A nanobody against Zgc:92606

The surface this nanobody covered on Zgc:92606, a protein from the salmon family, ran across an exposed strand and the helices on either side of it. It offered greasy patches bordered by charged side chains.

Here is the target: MDSQYQRSVPLEVRRAEGERVRAKHPDKIPIIVERAARSRAPDLDKKKYLVPSDLTVGQLCFLIRQRVSMRPEEALFFFVNNSLPPSSSPLSAVYEEHHEEDLFLYMTYSNESVYGA

And here is the starting binder: DVQLVESGGGLVQAGGSLRLSCAASGFTLSNYNMYWGRQAPGKGREWVSDIRKNEDNTYYASSVKGRFTISRDNAKNTLYLQMNNLKPEDTALYYCVKFREIGDGWQEIVWGQGTQVTVSS

Structure prediction before any mutation:
């Protein structure tokens, strides 16, 4: 994982935060959303999101586009573990499969459909 | 406390119109990007429309563009969705949405209880 958040915050601190957030908000999914390093998309001013467990990947993508000041027709792609999750997937299912040991789900956005490009 | 209370739903025949309201309390609505979403029975939540805080620019899902109009009345702290030429596929629970900061840099999605719209053929 090449997350900016993971590079800047030690694991024990991230895990303690994840445990605290999950305990306080057991009905929510904690997600770290970051721009891919080589993307030309605008930066996101806030990276930490608590979302309902039944929100879909597609719905989160629409809400994040608004925060990065992108119009709905502009291309923006979201990646989990270097793959595009289906837009209809509930975030609870994505979380159960892909959360990290700090209890966060990590998502990366890019203006290109291939991760790392 | 931040609250969003939707109203104005009901039963309407296809081709009809409804105006939904979202009364906001605990914050100044004009300071936030605001969204309308909907959830049809047995389906996930779907984005419908949004309005931006600074210039009141509006955006719509392709399925409703040209039929729905989002607006707000800052004096009443109320968000609106005017729905024209309603179709049975517009049947859903409709809710308004915003982001809220809840400490330690976390952003939470906030939405109301919703108002039911049922479009009969």

Every structure and outcome I'll describe was computed rather than measured, with each effect judged from a predicted interface. Numbering is sequential along each chain and follows no antibody scheme. Each mutant was made by swapping binder residues in the best design so far, which I'll call the parent.

1. The first mutant paired E55D with D104G. The binder's Glu55, in CDR2, had no lasting contact, while its Asp104, in CDR3, made a backbone hydrogen bond to target Lys48. If I had to sum up the prediction in a word, it'd be better. Asp55 still found no partner, and Gly104 kept the bond, so the contacts didn't explain the gain. Both swaps were carried forward.

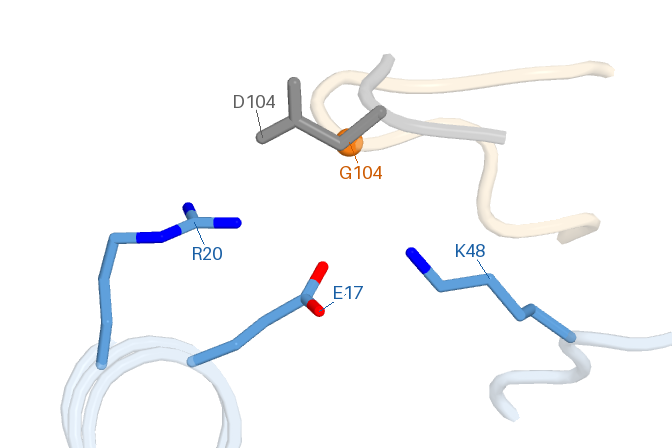
D104G is shown near target Glu17, Arg20 and Lys48, with the old side chain gray, the new residue orange and the target's residues blue. In every panel, a dashed line is a polar contact in that particular model; some don't hold up in repeat predictions, and the text doesn't count them.

2. Next came T58L with Q107W. Thr58, in CDR2, had no steady contact; Gln107, in CDR3, lay against target Lys46 and Tyr49 and paired backbones with target Lys48 and Leu50. The swaps appeared to impair predicted binding, and the parent stayed. Both positions behaved as before, but the binder's framework Trp47 lost contact with target Gln59 and Leu63, perhaps reflecting a shift in the binder's seating.

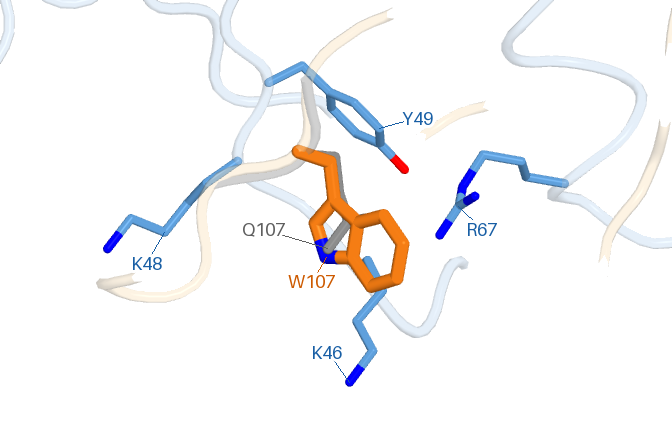
Q107W is shown with target Lys46, Lys48, Tyr49 and Arg67.

3. F99T and E101D both fell in CDR3, where Phe99 rested on target Tyr49, Leu63 and Arg67, and Glu101 formed a salt bridge with target Lys46. With these swaps, the modelled complex seemed far more loosely bound, and they were dropped. Thr99 only grazed target Arg67, and Asp101 scarcely reached target Lys46. I suspect the missing ring, though this mutant couldn't separate the two changes.

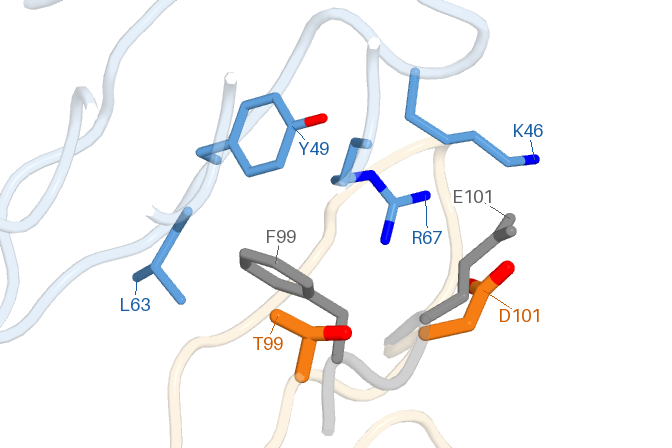
F99T and E101D are shown with target Lys46, Tyr49, Leu63 and Arg67.

4. Consider I109W, at a CDR3 position that touched target Val51 and Leu63. Relative to the parent, predicted affinity was lowered, so isoleucine stayed. The tryptophan additionally reached target Tyr49 and Leu60, but the binder's Tyr35 and Trp47 lost their hydrogen bonds to the target's backbone. The large ring probably made room at their expense.

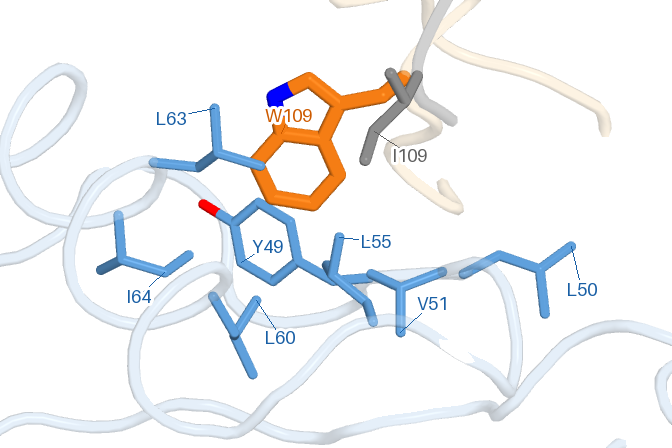
I109W is shown among target Tyr49, Val51, Leu60 and Leu63.

5. E108I replaced a CDR3 glutamate that formed a salt bridge with target Lys28. This mutant's predicted grip was tighter than before, and it became the parent. Ile108 gave up the bridge and settled against target Leu50. A salt bridge often barely repays the cost of stripping water from its charges, which may be why a nonpolar side chain did better here.

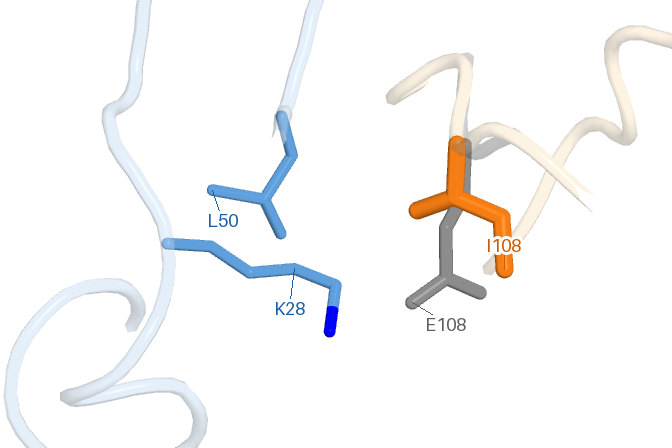
E108I is shown with target Lys28 and Leu50.

6. E101D returned, now with I109L. In the parent, Glu101 paired with target Lys46, and Ile109 touched target Val51 and Leu63. In a word, the computed verdict was better, and both swaps were kept. Asp101 hardly met target Lys46, Leu109 retained only target Leu63, and the binder's Ile108 moved from target Leu50 to Lys28. Leucine's shape may have fitted more comfortably, but the contacts offered no clear explanation, and neither swap was tested alone.

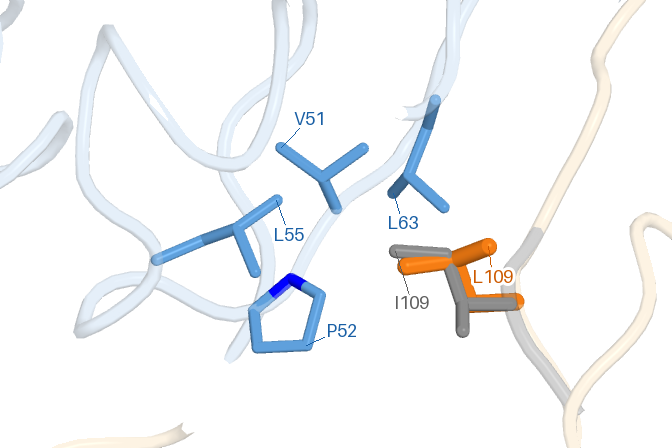
I109L is shown with target Val51, Pro52, Leu55 and Leu63.

7. The next mutant combined Y59I and L109V. Tyr59, in CDR2, leaned on target Phe62 and Pro72, and Leu109 on target Leu63. The pair appeared to impair modelled binding severely, and was discarded. Ile59 touched target Gln66 instead, while Val109 met target Val51 and Pro52 and bonded to the backbone of target Leu50. Leaving the earlier hydrophobic partners could have been costly at either position.

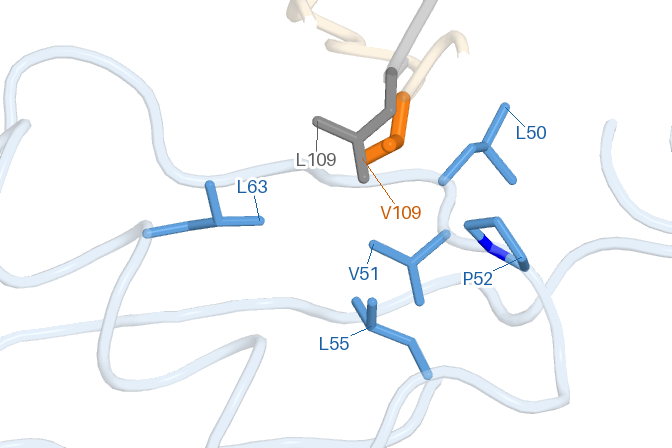
L109V is shown with target Leu50, Val51, Pro52, Leu55 and Leu63.

8. Then came Q107E with L109M. The binder's Gln107 lay along the target strand, against its Lys46 and Tyr49, and Leu109 touched target Leu63. With these swaps, the predicted complex seemed more loosely bound, so the parent stood. Glu107 added salt bridges to target Lys46 and Arg67, but the binder's Phe99 lost that arginine, and Met109 shifted to target Pro52 and Leu55. The new charge pairs apparently didn't make up for the disturbed packing.

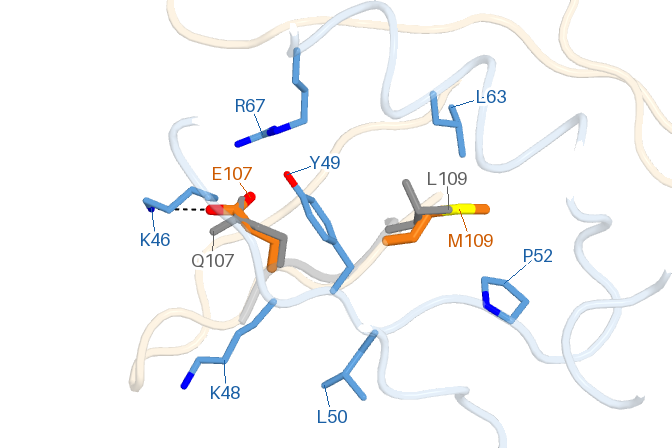
Q107E and L109M are shown with target Lys46, Tyr49, Pro52, Leu63 and Arg67.

9. Take D50K, a charge reversal in CDR2, where Asp50 touched target Phe62 and hydrogen-bonded to target Gln66. Expected affinity was neither raised nor lowered, and the parent was retained. Lys50 still lay against target Gln66 but made no hydrogen bond, suggesting that this bond contributed little.

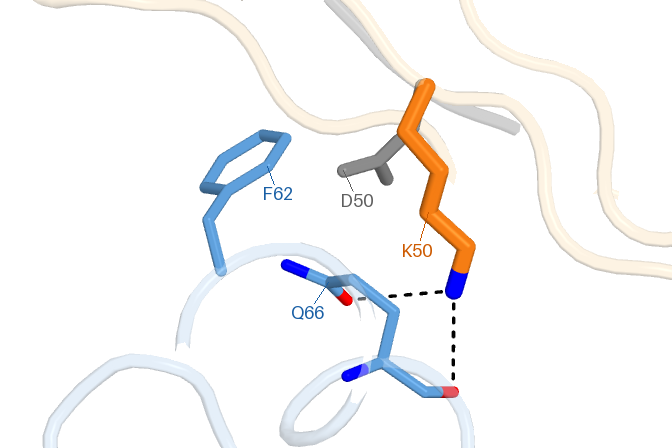
D50K is shown with target Phe62 and Gln66.

10. I102M and G105W changed CDR3, where Ile102 brushed target His25 and Leu50, and Gly105 brushed target Lys48. This mutant's computed grip was far looser than before, and it was set aside. It couldn't be placed reliably on the target, so I can't describe new contacts. The loop may have needed glycine's flexibility, but that remained a guess.

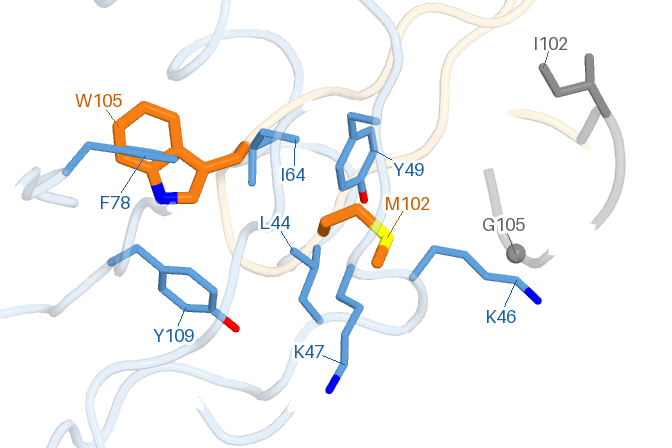
G105W and I102M are shown with the mutant laid onto the parent's pose, near target Lys46, Lys47, Tyr49 and Phe78.

11. W106D replaced a CDR3 tryptophan that hydrogen-bonded to target Glu17 and nestled among target Val21, Pro30, Lys48, Tyr49, Leu50 and Phe104. My one word for the prediction would be worse, and tryptophan stayed. Asp106 formed salt bridges with target Arg20 and Lys48, but sat near the like charge of target Glu17. That repulsion and the vacated greasy pocket probably outweighed the bridges.

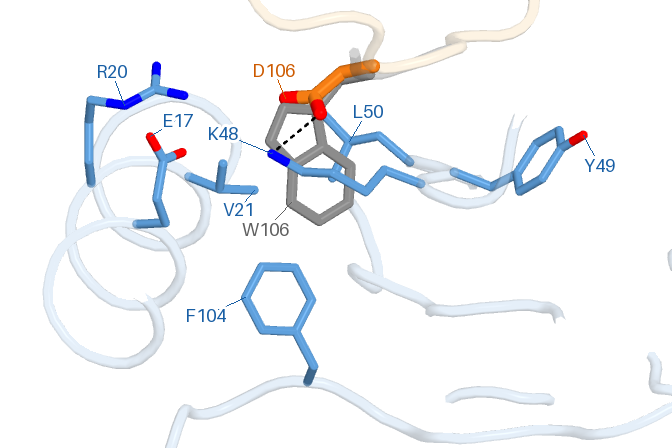
W106D is shown with target Glu17, Arg20, Lys48, Leu50 and Phe104.

12. N33Q came with W106M. Asn33, in CDR1, touched target Gln66, and Trp106 filled the pocket I just described. Together the swaps appeared to have no effect on predicted binding, and weren't adopted. Gln33 kept its partner, and Met106 reached target Glu17, Lys48, Tyr49, Leu50 and Phe104. A flexible nonpolar chain could apparently stand in for the ring.

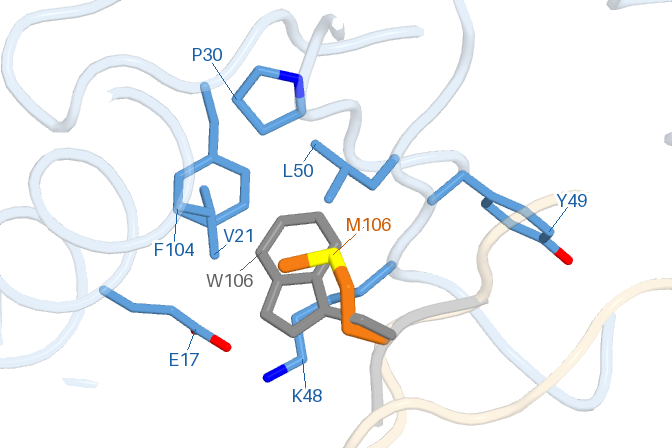
W106M is shown with target Glu17, Val21, Pro30, Leu50 and Phe104.

13. R52Q was paired with F99L. Arg52, in CDR2, lay against target Gln66 and Ser69, and Phe99 against target Tyr49, Leu63 and Arg67. With both swaps, the modelled complex seemed much more loosely bound, leaving the parent in place. Leu99 kept the same neighbours, but Gln52 only skimmed target Gln66, and the binder's Tyr35 and Asp50 lost hydrogen bonds. Either swap could have been responsible.

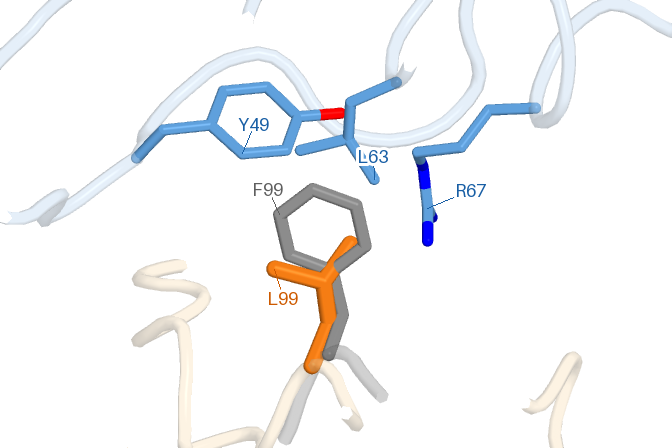
F99L is shown with target Tyr49, Leu63 and Arg67.

14. Now consider Y35L with F99D. Tyr35, in CDR1, touched target Phe62, Leu63 and Gln66 and bonded to that leucine's backbone; Phe99 covered target Tyr49, Leu63 and Arg67. Relative to the parent, predicted affinity was sharply lowered, and neither swap survived. No trustworthy binding arrangement emerged, possibly because both rings were taken from around target Leu63 and a charge was introduced.

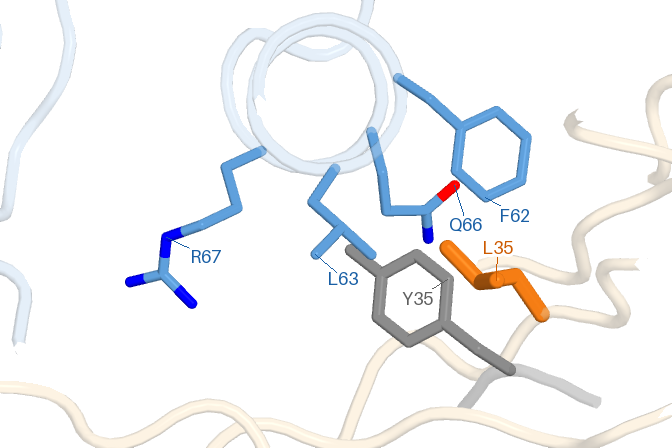
Y35L is shown with target Phe62, Leu63, Gln66 and Arg67.

15. F99I changed only the binder's phenylalanine against target Tyr49, Leu63 and Arg67. The mutant's predicted grip was far looser than before, so Phe99 remained. Ile99 kept target Leu63 and Arg67 but missed Tyr49, and the binder's Tyr35 lost its hydrogen bond. Here the position was isolated, and greasiness alone seemed insufficient: the site probably suited the reach and flat face of a ring.

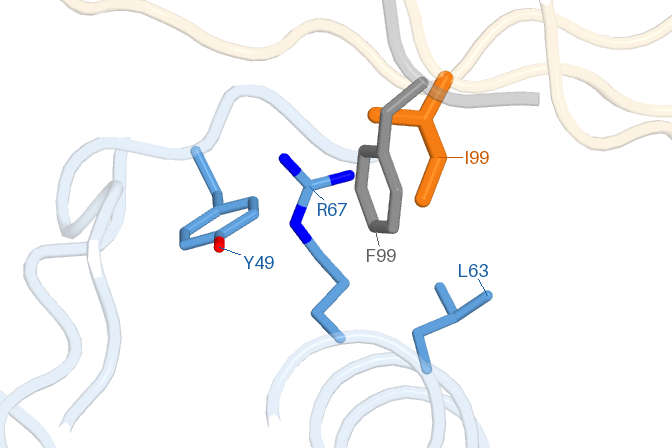
F99I is shown with target Tyr49, Leu63 and Arg67.

16. D50F came with Q107L. The binder's Asp50 contacted target Phe62 and Gln66, and its Gln107 lay along the strand against target Lys46 and Tyr49. Summed up in a word, the prediction was neutral, and the parent stayed. Phe50 kept both partners without the hydrogen bond, and Leu107 preserved both the packing and the backbone pairing. Neither position appeared to depend on its polar tip.

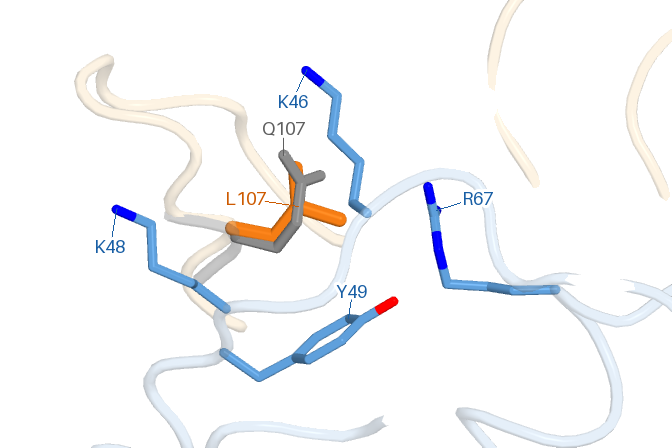
Q107L is shown with target Lys46, Lys48, Tyr49 and Arg67.

The best design overall was the sixth mutant, carrying E55D, E101D, D104G, E108I and I109L. It was predicted to bind far better than the start, with a confidently modelled interface.

Here is its sequence: DVQLVESGGGLVQAGGSLRLSCAASGFTLSNYNMYWGRQAPGKGREWVSDIRKNDDNTYYASSVKGRFTISRDNAKNTLYLQMNNLKPEDTALYYCVKFRDIGGGWQILVWGQGTQVTVSS

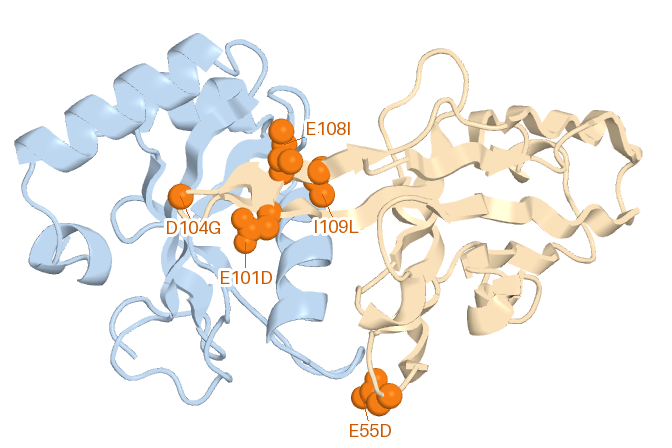
The whole final complex is shown with the target pale blue, the binder pale orange and the side chains that differ from the start as orange spheres.

So what did this target want? The predictions favored a CDR3 that paired its backbone, at binder position 107, with target Lys48 and Leu50, and set nonpolar side chains around that strand. In the binder, that meant phenylalanine at 99, tryptophan or perhaps methionine at 106, isoleucine over glutamate at 108, and a medium-sized residue such as leucine at 109. The best design also kept its Tyr35, Trp47 and Tyr59 against the target helix bearing Phe62, although none was swapped alone. Binder position 50 was forgiving.

The predictions argued against removing the ring at binder position 99, putting an acid at 106 or crowding 109 with tryptophan, and, less certainly, against adding bulk at 105. Above all, they favored preserving well-fitted hydrophobic packing over trading it for salt bridges.